# Shaping a minibinder against a yeast Impact domain

A loop cysteine, offering both its side chain and its backbone to a partner, marked the binding site on the target, an Impact N-terminal domain-containing protein from Saccharomycetales. All structures and binding effects described here were computed, not measured, and may be mistaken.

Target sequence: MRIWNESEILVDRKSKFQGRCCAIKSPDDVPELLQELVQGNKSVSKASHMHMFAWRVGDVVSVNASNSKKKPKSSKKHDSSENNTISIKNIQQGCADCGEAAAGQRLLTLLERTNVVNVLVIVTRWYGGTPLGSARFRHISGVAVESLKKGGFLP

Starting binder, 88 residues: GISPKTARQFALIRVIDKVHRVNHFRREGLDPSKAEDELFDAAAKFLRKFGKKQIKKAIKLIKKRFKILGFSKKEIKKIIKELRKKLN

Co-folded model of the target and the binder:
């Protein structure tokens, strides 16, 4: 039994969006988690878009390694460089749209930009009858970020 | 490494995604023909991950998923007929 870190449900023009995330160790976890979610959650199983998703796995390298393989920072120095000492090796990643064009790539880009690994993030949409245009991507990203924060993957 | 079992599961997820896309276009009154082509291509890719001894079982699995996701018996029969032609 898996415990999902869930966003609140965002409602816009009767469409509903909800983000979920959980820790994963391997790409093999992803299909099993998606199946468990749909089978164990009647509301998700009736959604118009059950699970747009992205995932990343990788090996986190110690920040105390003297032989960091990261690119050097520029010669100009400021305090923000401390967060860049974490590097990730052996990255595997993937995404899927679940009928919402480009949604999977948007979620994957979110994980890449925030340097989040060992996570599966999912967004569920219940279509409300009114097209949202580009607003849907803001909602997808927003509920995904909320779930990642609740899971401790983002500050 | 992704295992063969996991690769098959991801391919099935892609088929399911395309069914939802077809259903979306139909509900919106949009022309579903491009989405139907994408579904056909995804289904063919899924079936190609199985050997000749396993293909009959894989086709049965896809038929079940199409039925659960709301495709009519007539539509399922048409899709499966075309898939069998492509896989020969």
């Amino acid at each position: 039994m898996r415990i999902w870190n869930e966003s609140e449900i965002l409602v816009d023009r009767k469409s509903k969006f909800q983000g979920r995330c959980c820790a994963i160790k391997s790409p093999d976890d992803v299909p099993e988690l998606l199946q468990e979610l749909v089978q164990g959650n009647k509301s998700v199983s009736k959604a118009s878009h059950m699970h747009m998703f992205a995932w990343r796995v990788g090996d986190v390298v110690s920040v105390n390694a003297s032989n960091s393989k990261k690119k050097p920072k520029s010669s100009k120095k400021h305090d923000s460089s401390e967060n860049n000492t974490i590097s990730i090796k052996n990255i595997q990643q993937g995404c899927a749209d679940c009928g919402e064009a480009a949604a999977g790539q948007r979620l994957l880009t979110l994980l890449e930009r925030t340097n989040v690994v060992n996570v599966l993030v999912i967004v569920t949409r219940w279509y409300g009858g009114t097209p949202l245009g580009s607003a849907r991507f803001r909602h997808i990203s927003g509920v995904a970020v909320e779930s990642l924060k609740k899971g401790g993957f983002l500050p | 490494g992704i295992s063969p079992k996991t690769a098959r599961q991801f391919a099935l997820i892609r088929v399911i995604d395309k069914v939802h896309r077809v259903n979306h276009f139909r509900r919106e009154g949009l022309d579903p023909s491009k989405a139907e082509d994408e579904l056909f291509d995804a289904a063919a890719k899924f079936l190609r991950k199985f050997g000749k001894k396993q293909i009959k079982k894989a086709i049965k699995l896809i038929k079940k998923r199409f039925k659960i996701l709301g495709f009519s018996k007539k539509e399922i029969k048409k899709i499966i007929k075309e898939l069998r032609k492509k896989l020969n």

Binder D17, on helix 1, lay against that cysteine, target C98, and hydrogen-bonded to its backbone. Earlier in the same helix, F10 and I13 met a hydrophobic patch around target F53. Each candidate introduced swaps into the current lead, initially this starting binder.

## Helix 1 and the surface around target P31

The first candidate combined T6R and F10I. T6 had hydrogen-bonded to target D28 and touched P31, while F10 had rested on target V30, P31, F53 and W55. The pair was predicted to be very harmful, and no reliable pose emerged. Arginine may have been too long for threonine's hydrogen bond, and isoleucine too small to replace the ring.

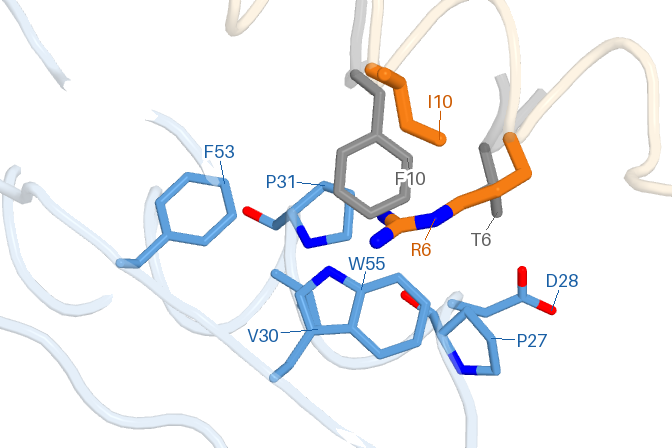
T6R and F10I are overlaid on the earlier pose near target D28, P31, F53 and W55, with old side chains gray, new ones orange and target residues blue. These views use one predicted model apiece and draw its polar contacts as dashes; the description keeps to bonds found in a majority of the models.

Next, T6Y and D17W replaced the hydrogen-bond partners of target D28 and C98. This was computed to be unfavorable. The binder could not be placed with confidence, perhaps because bulky rings fitted poorly where short polar groups had been.

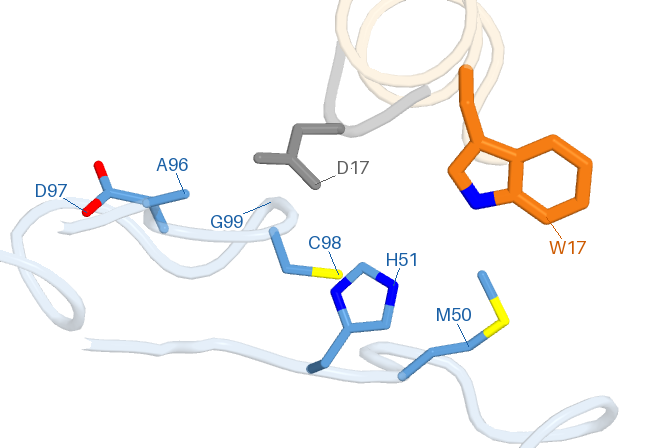
D17W is overlaid on the earlier pose beside target M50, H51 and C98.

T6R was then paired with R27T, changing the contact with target D28 and a helix 1 arginine that had no lasting partner. Binding was predicted to diminish sharply, and the pose was uncertain. Every candidate so far had removed T6, suggesting that its small hydroxyl-bearing side chain mattered, although it was never changed alone.

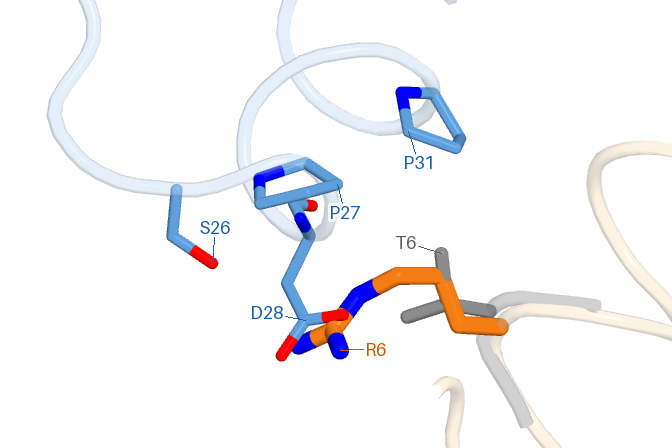
T6R is superimposed on the earlier pose near target P27, D28 and P31.

Another candidate joined I2L, in the opening loop against target P27, with R27L at the unengaged arginine. It was predicted to boost binding greatly and became the current lead. L2 still met target P27, while L27 reached target Y127. Binder I13 gained target L34, binder H20 gained target H49, and binder R14 bonded to the backbone of target C95, although T6 and F10 lost target P31 and F53, respectively. Leucine against a tyrosine ring plausibly added hydrophobic contact, but neither swap could be credited separately.

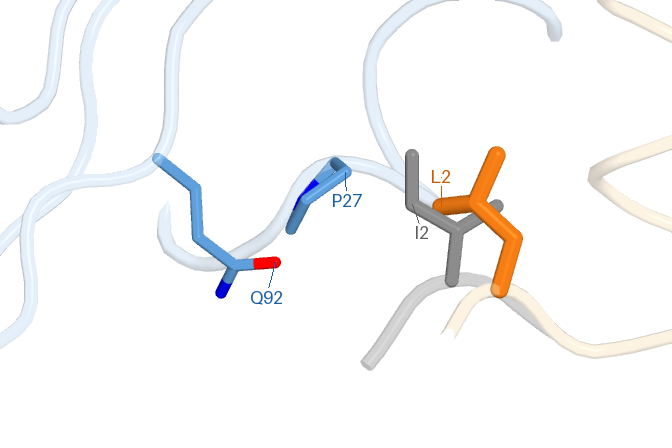
I2L is shown with target P27 and Q92.

## Helix 1 and the loops bearing target S48, C98 and Y127

D17M and L27W altered the partners of target C98 and Y127. The result was computed to be strongly unfavorable. In a shifted pose, M17 touched target H51 and C98 without the backbone hydrogen bond, and W27 only grazed target K46. Methionine's nonpolar contact apparently could not make up for what was lost.

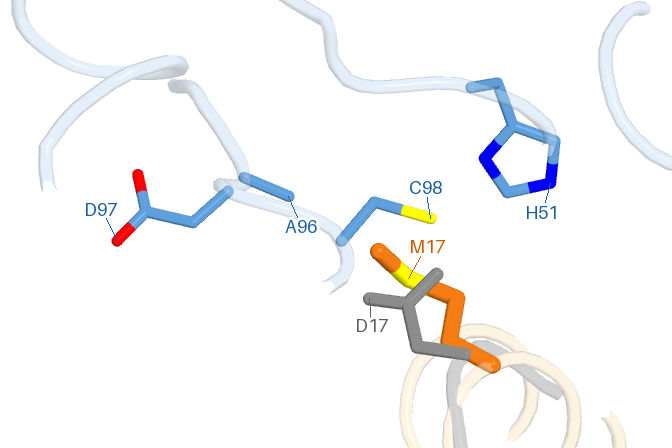
D17M appears near target H51 and C98, with the old binder overlaid on the new pose.

F10W and L27P changed the ring lying on target V30, P31 and W55 and the leucine on target Y127. Together they were predicted to be very harmful, leaving no dependable pose. Proline, lacking a backbone amide hydrogen, probably disturbed the helix, and tryptophan may have crowded the patch.

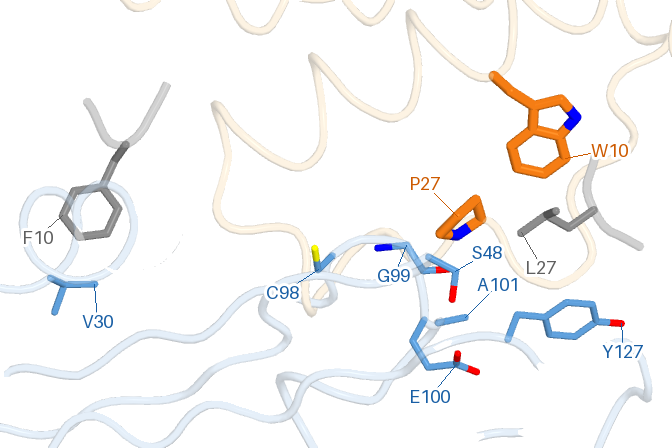
F10W and L27P are overlaid on the earlier pose with target V30, S48, C98 and Y127.

H20Y came with L27R. H20 had bonded to the backbone of target S48 and touched H49, M50 and C98, while L27 had met target Y127. These swaps were predicted to diminish binding greatly. Y20 merely brushed target S48 and M50, R27 found no stable partner, and binder H24 lost target H49. Weaker packing at both positions was the likely cause.

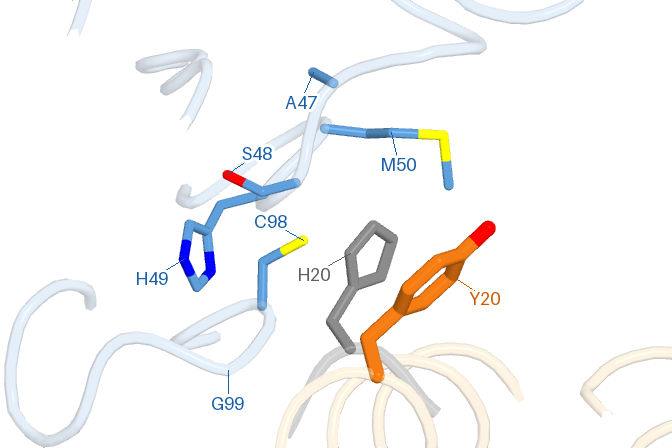
H20Y is shown among target S48, H49, M50 and C98.

K18G came with H20F, replacing a helix 1 lysine without steady contacts and the same histidine beside target S48. This candidate was computed to be highly favorable and became the current lead. G18 stayed out of contact, while F20 settled against target S48, M50 and C98. On helix 3, binder R65 gained target M50 and a hydrogen bond to the backbone of target S45. Binder F10 regained target F53, though packing with target L34 and H49 and the bond to target C95 were lost. A ring without tyrosine's hydroxyl may have suited the sulfur-containing side chains, but glycine could also have helped the helix adjust.

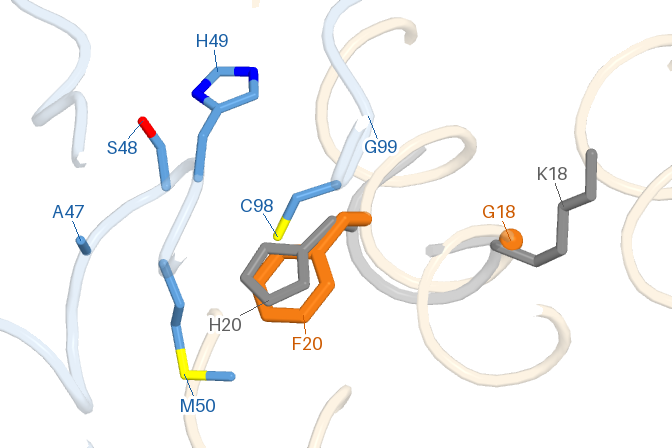
H20F and K18G are shown with target S48, H49, M50 and C98.

## The flanking contacts and the middle of helix 1

L27M and R65P replaced the leucine on target Y127 and the arginine at target S45 and M50. The combination was predicted to be very harmful. M27 kept target Y127 and added S48, but P65 made no lasting contact, and binder I68 lost target K46. Proline probably distorted helix 3 besides removing arginine's hydrogen bond, though methionine's share was unknown.

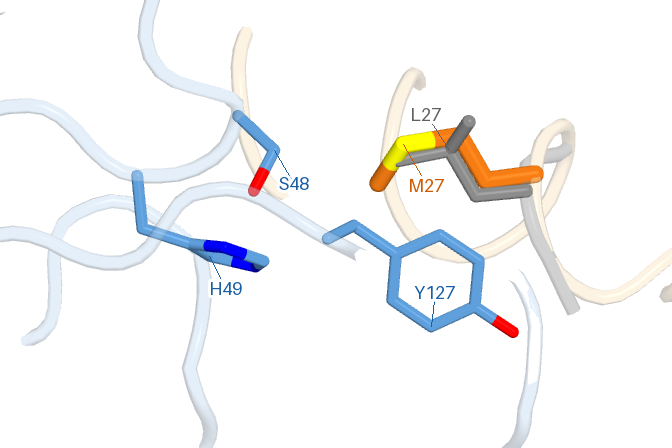
L27M is shown beside target S48, H49 and Y127.

L2I and N23D changed the leucine on target P27 and a helix 1 asparagine that skimmed target S48. Binding was predicted to diminish steeply, with no trustworthy pose. The contacts did not explain so large an effect. Isoleucine had reached target P27 in the starting binder, so the new charge was a possible cause.

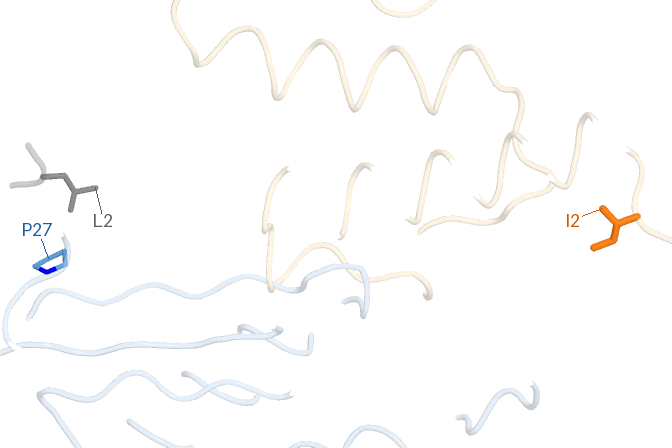
L2I is overlaid on the earlier pose next to target P27.

F20K and R21E replaced the ring against target S48, M50 and C98 and the neighboring arginine on target G99. They were computed to be strongly unfavorable, and the binder's placement was unresolved. Lysine may have put a charge into nonpolar surroundings, while glutamate may have been repelled by target D97 and E100.

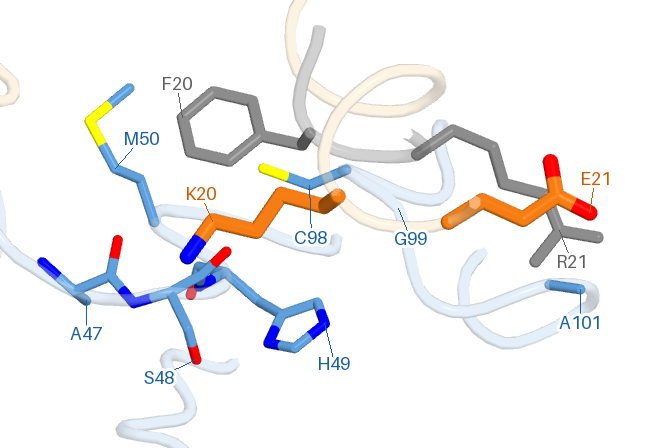
F20K and R21E are superimposed on the earlier pose near target S48, M50, C98 and G99.

Q9D, on helix 1, and I68Y, on helix 3, changed residues resting on target P31 and K46, respectively. This pair was predicted to be highly harmful. D9 still met target P31, but Y68 scarcely reached target S45. Binder R65 lost its backbone bond there, and binder D17 lost its packing against target C98. The larger tyrosine perhaps unseated helix 3, although the added charge could also have contributed.

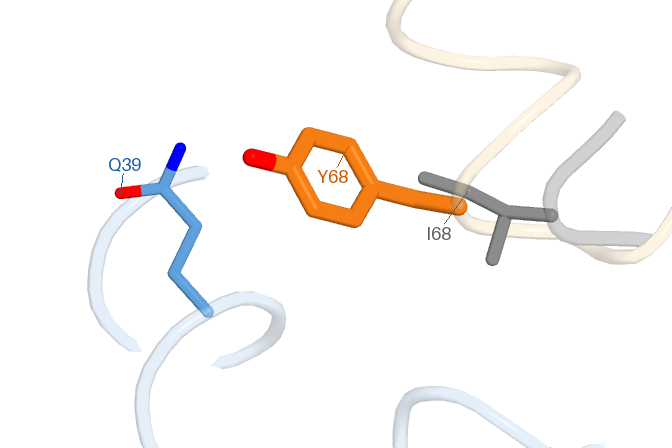
I68Y appears with target Q39, the old binder overlaid on the new pose.

## The backbone contact at target C98

D17F and E28N removed the aspartate bonded to target C98 and a helix 1 glutamate lying against target Y127 and P131. They were predicted to diminish binding severely. No convincing pose remained, possibly because phenylalanine could not supply the hydrogen bond and asparagine had less reach than glutamate.

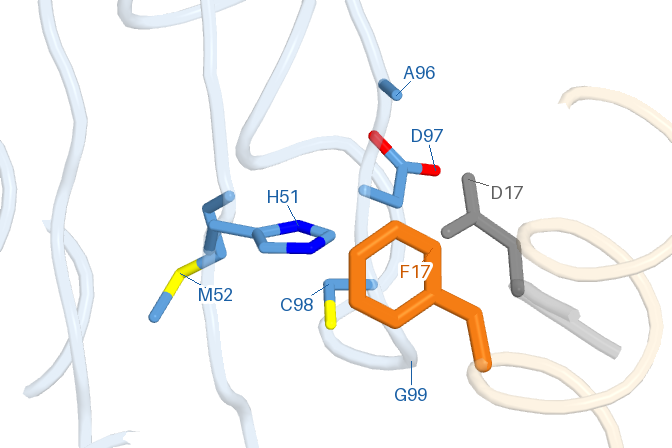
D17F is overlaid on the earlier pose near target H51, D97 and C98.

D17S and H24N exchanged the hydrogen-bond partners of target C98 and H49 for smaller polar residues. The outcome was computed to be very unfavorable, without a reliable pose. Polarity alone seemed insufficient, so length, geometry or charge probably mattered at one or both positions.

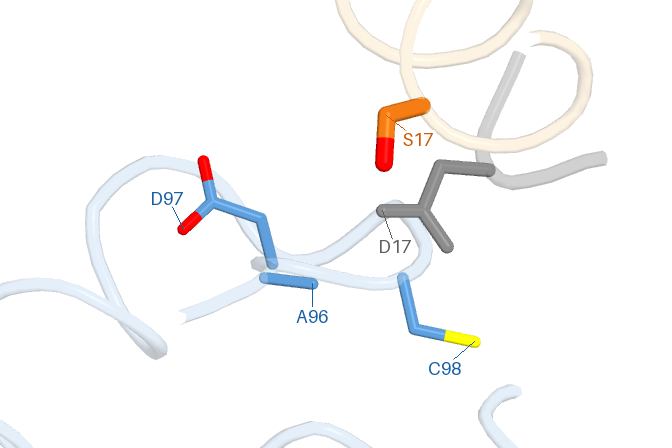
D17S is shown beside target A96, D97 and C98.

D17P and H24V put nonpolar residues at those same contacts with target C98 and H49. This was predicted to be very harmful, and the binding arrangement was uncertain. Neither new side chain could form hydrogen bonds, and proline likely strained the middle of helix 1.

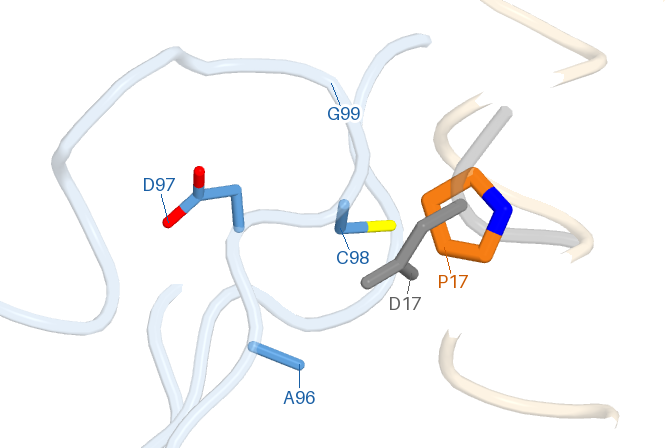
D17P is superimposed on the earlier pose near target A96, D97, C98 and G99.

## The interface as a whole

The best design carried I2L, K18G, H20F and R27L, which together were predicted to boost binding greatly over the start.

Final sequence: GLSPKTARQFALIRVIDGVFRVNHFRLEGLDPSKAEDELFDAAAKFLRKFGKKQIKKAIKLIKKRFKILGFSKKEIKKIIKELRKKLN

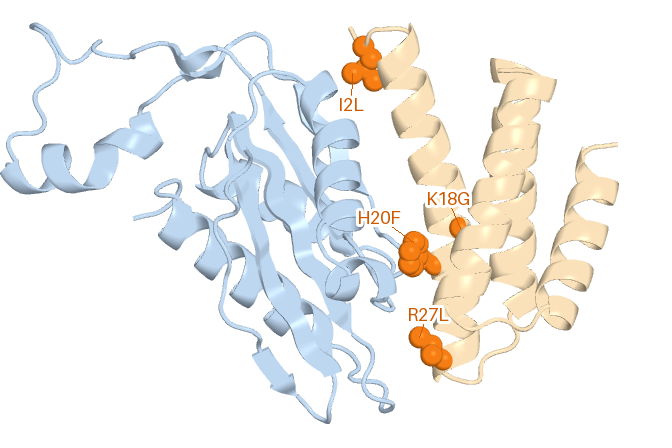
The final complex is shown with the target pale blue, the binder pale orange and the side chains that differ from the start as orange spheres.

The predictions favored a long helix with nonpolar side chains spaced along the site: binder F10 and I13 against target P31 and F53, binder F20 against target M50 and C98, and binder L27 against target Y127. Binder L2, just before the helix, covered target P27. Among these lay hydrogen bonds from binder T6, D17 and H24 to target D28, the C98 backbone and H49, respectively. Helix 3 added the long, hydrogen-bonding R65 at target S45 and the aliphatic I68 at target K46.

Because swaps came in pairs, preferences at single positions remained inferences. Within that limit, the predictions favored keeping the binder's short polar T6 and D17, since every candidate replacing either fared worse. They also favored avoiding helical prolines, tyrosine or lysine at binder position 20, bulky rings at 27 and 68, and new acidic side chains at 9, 21 and 23.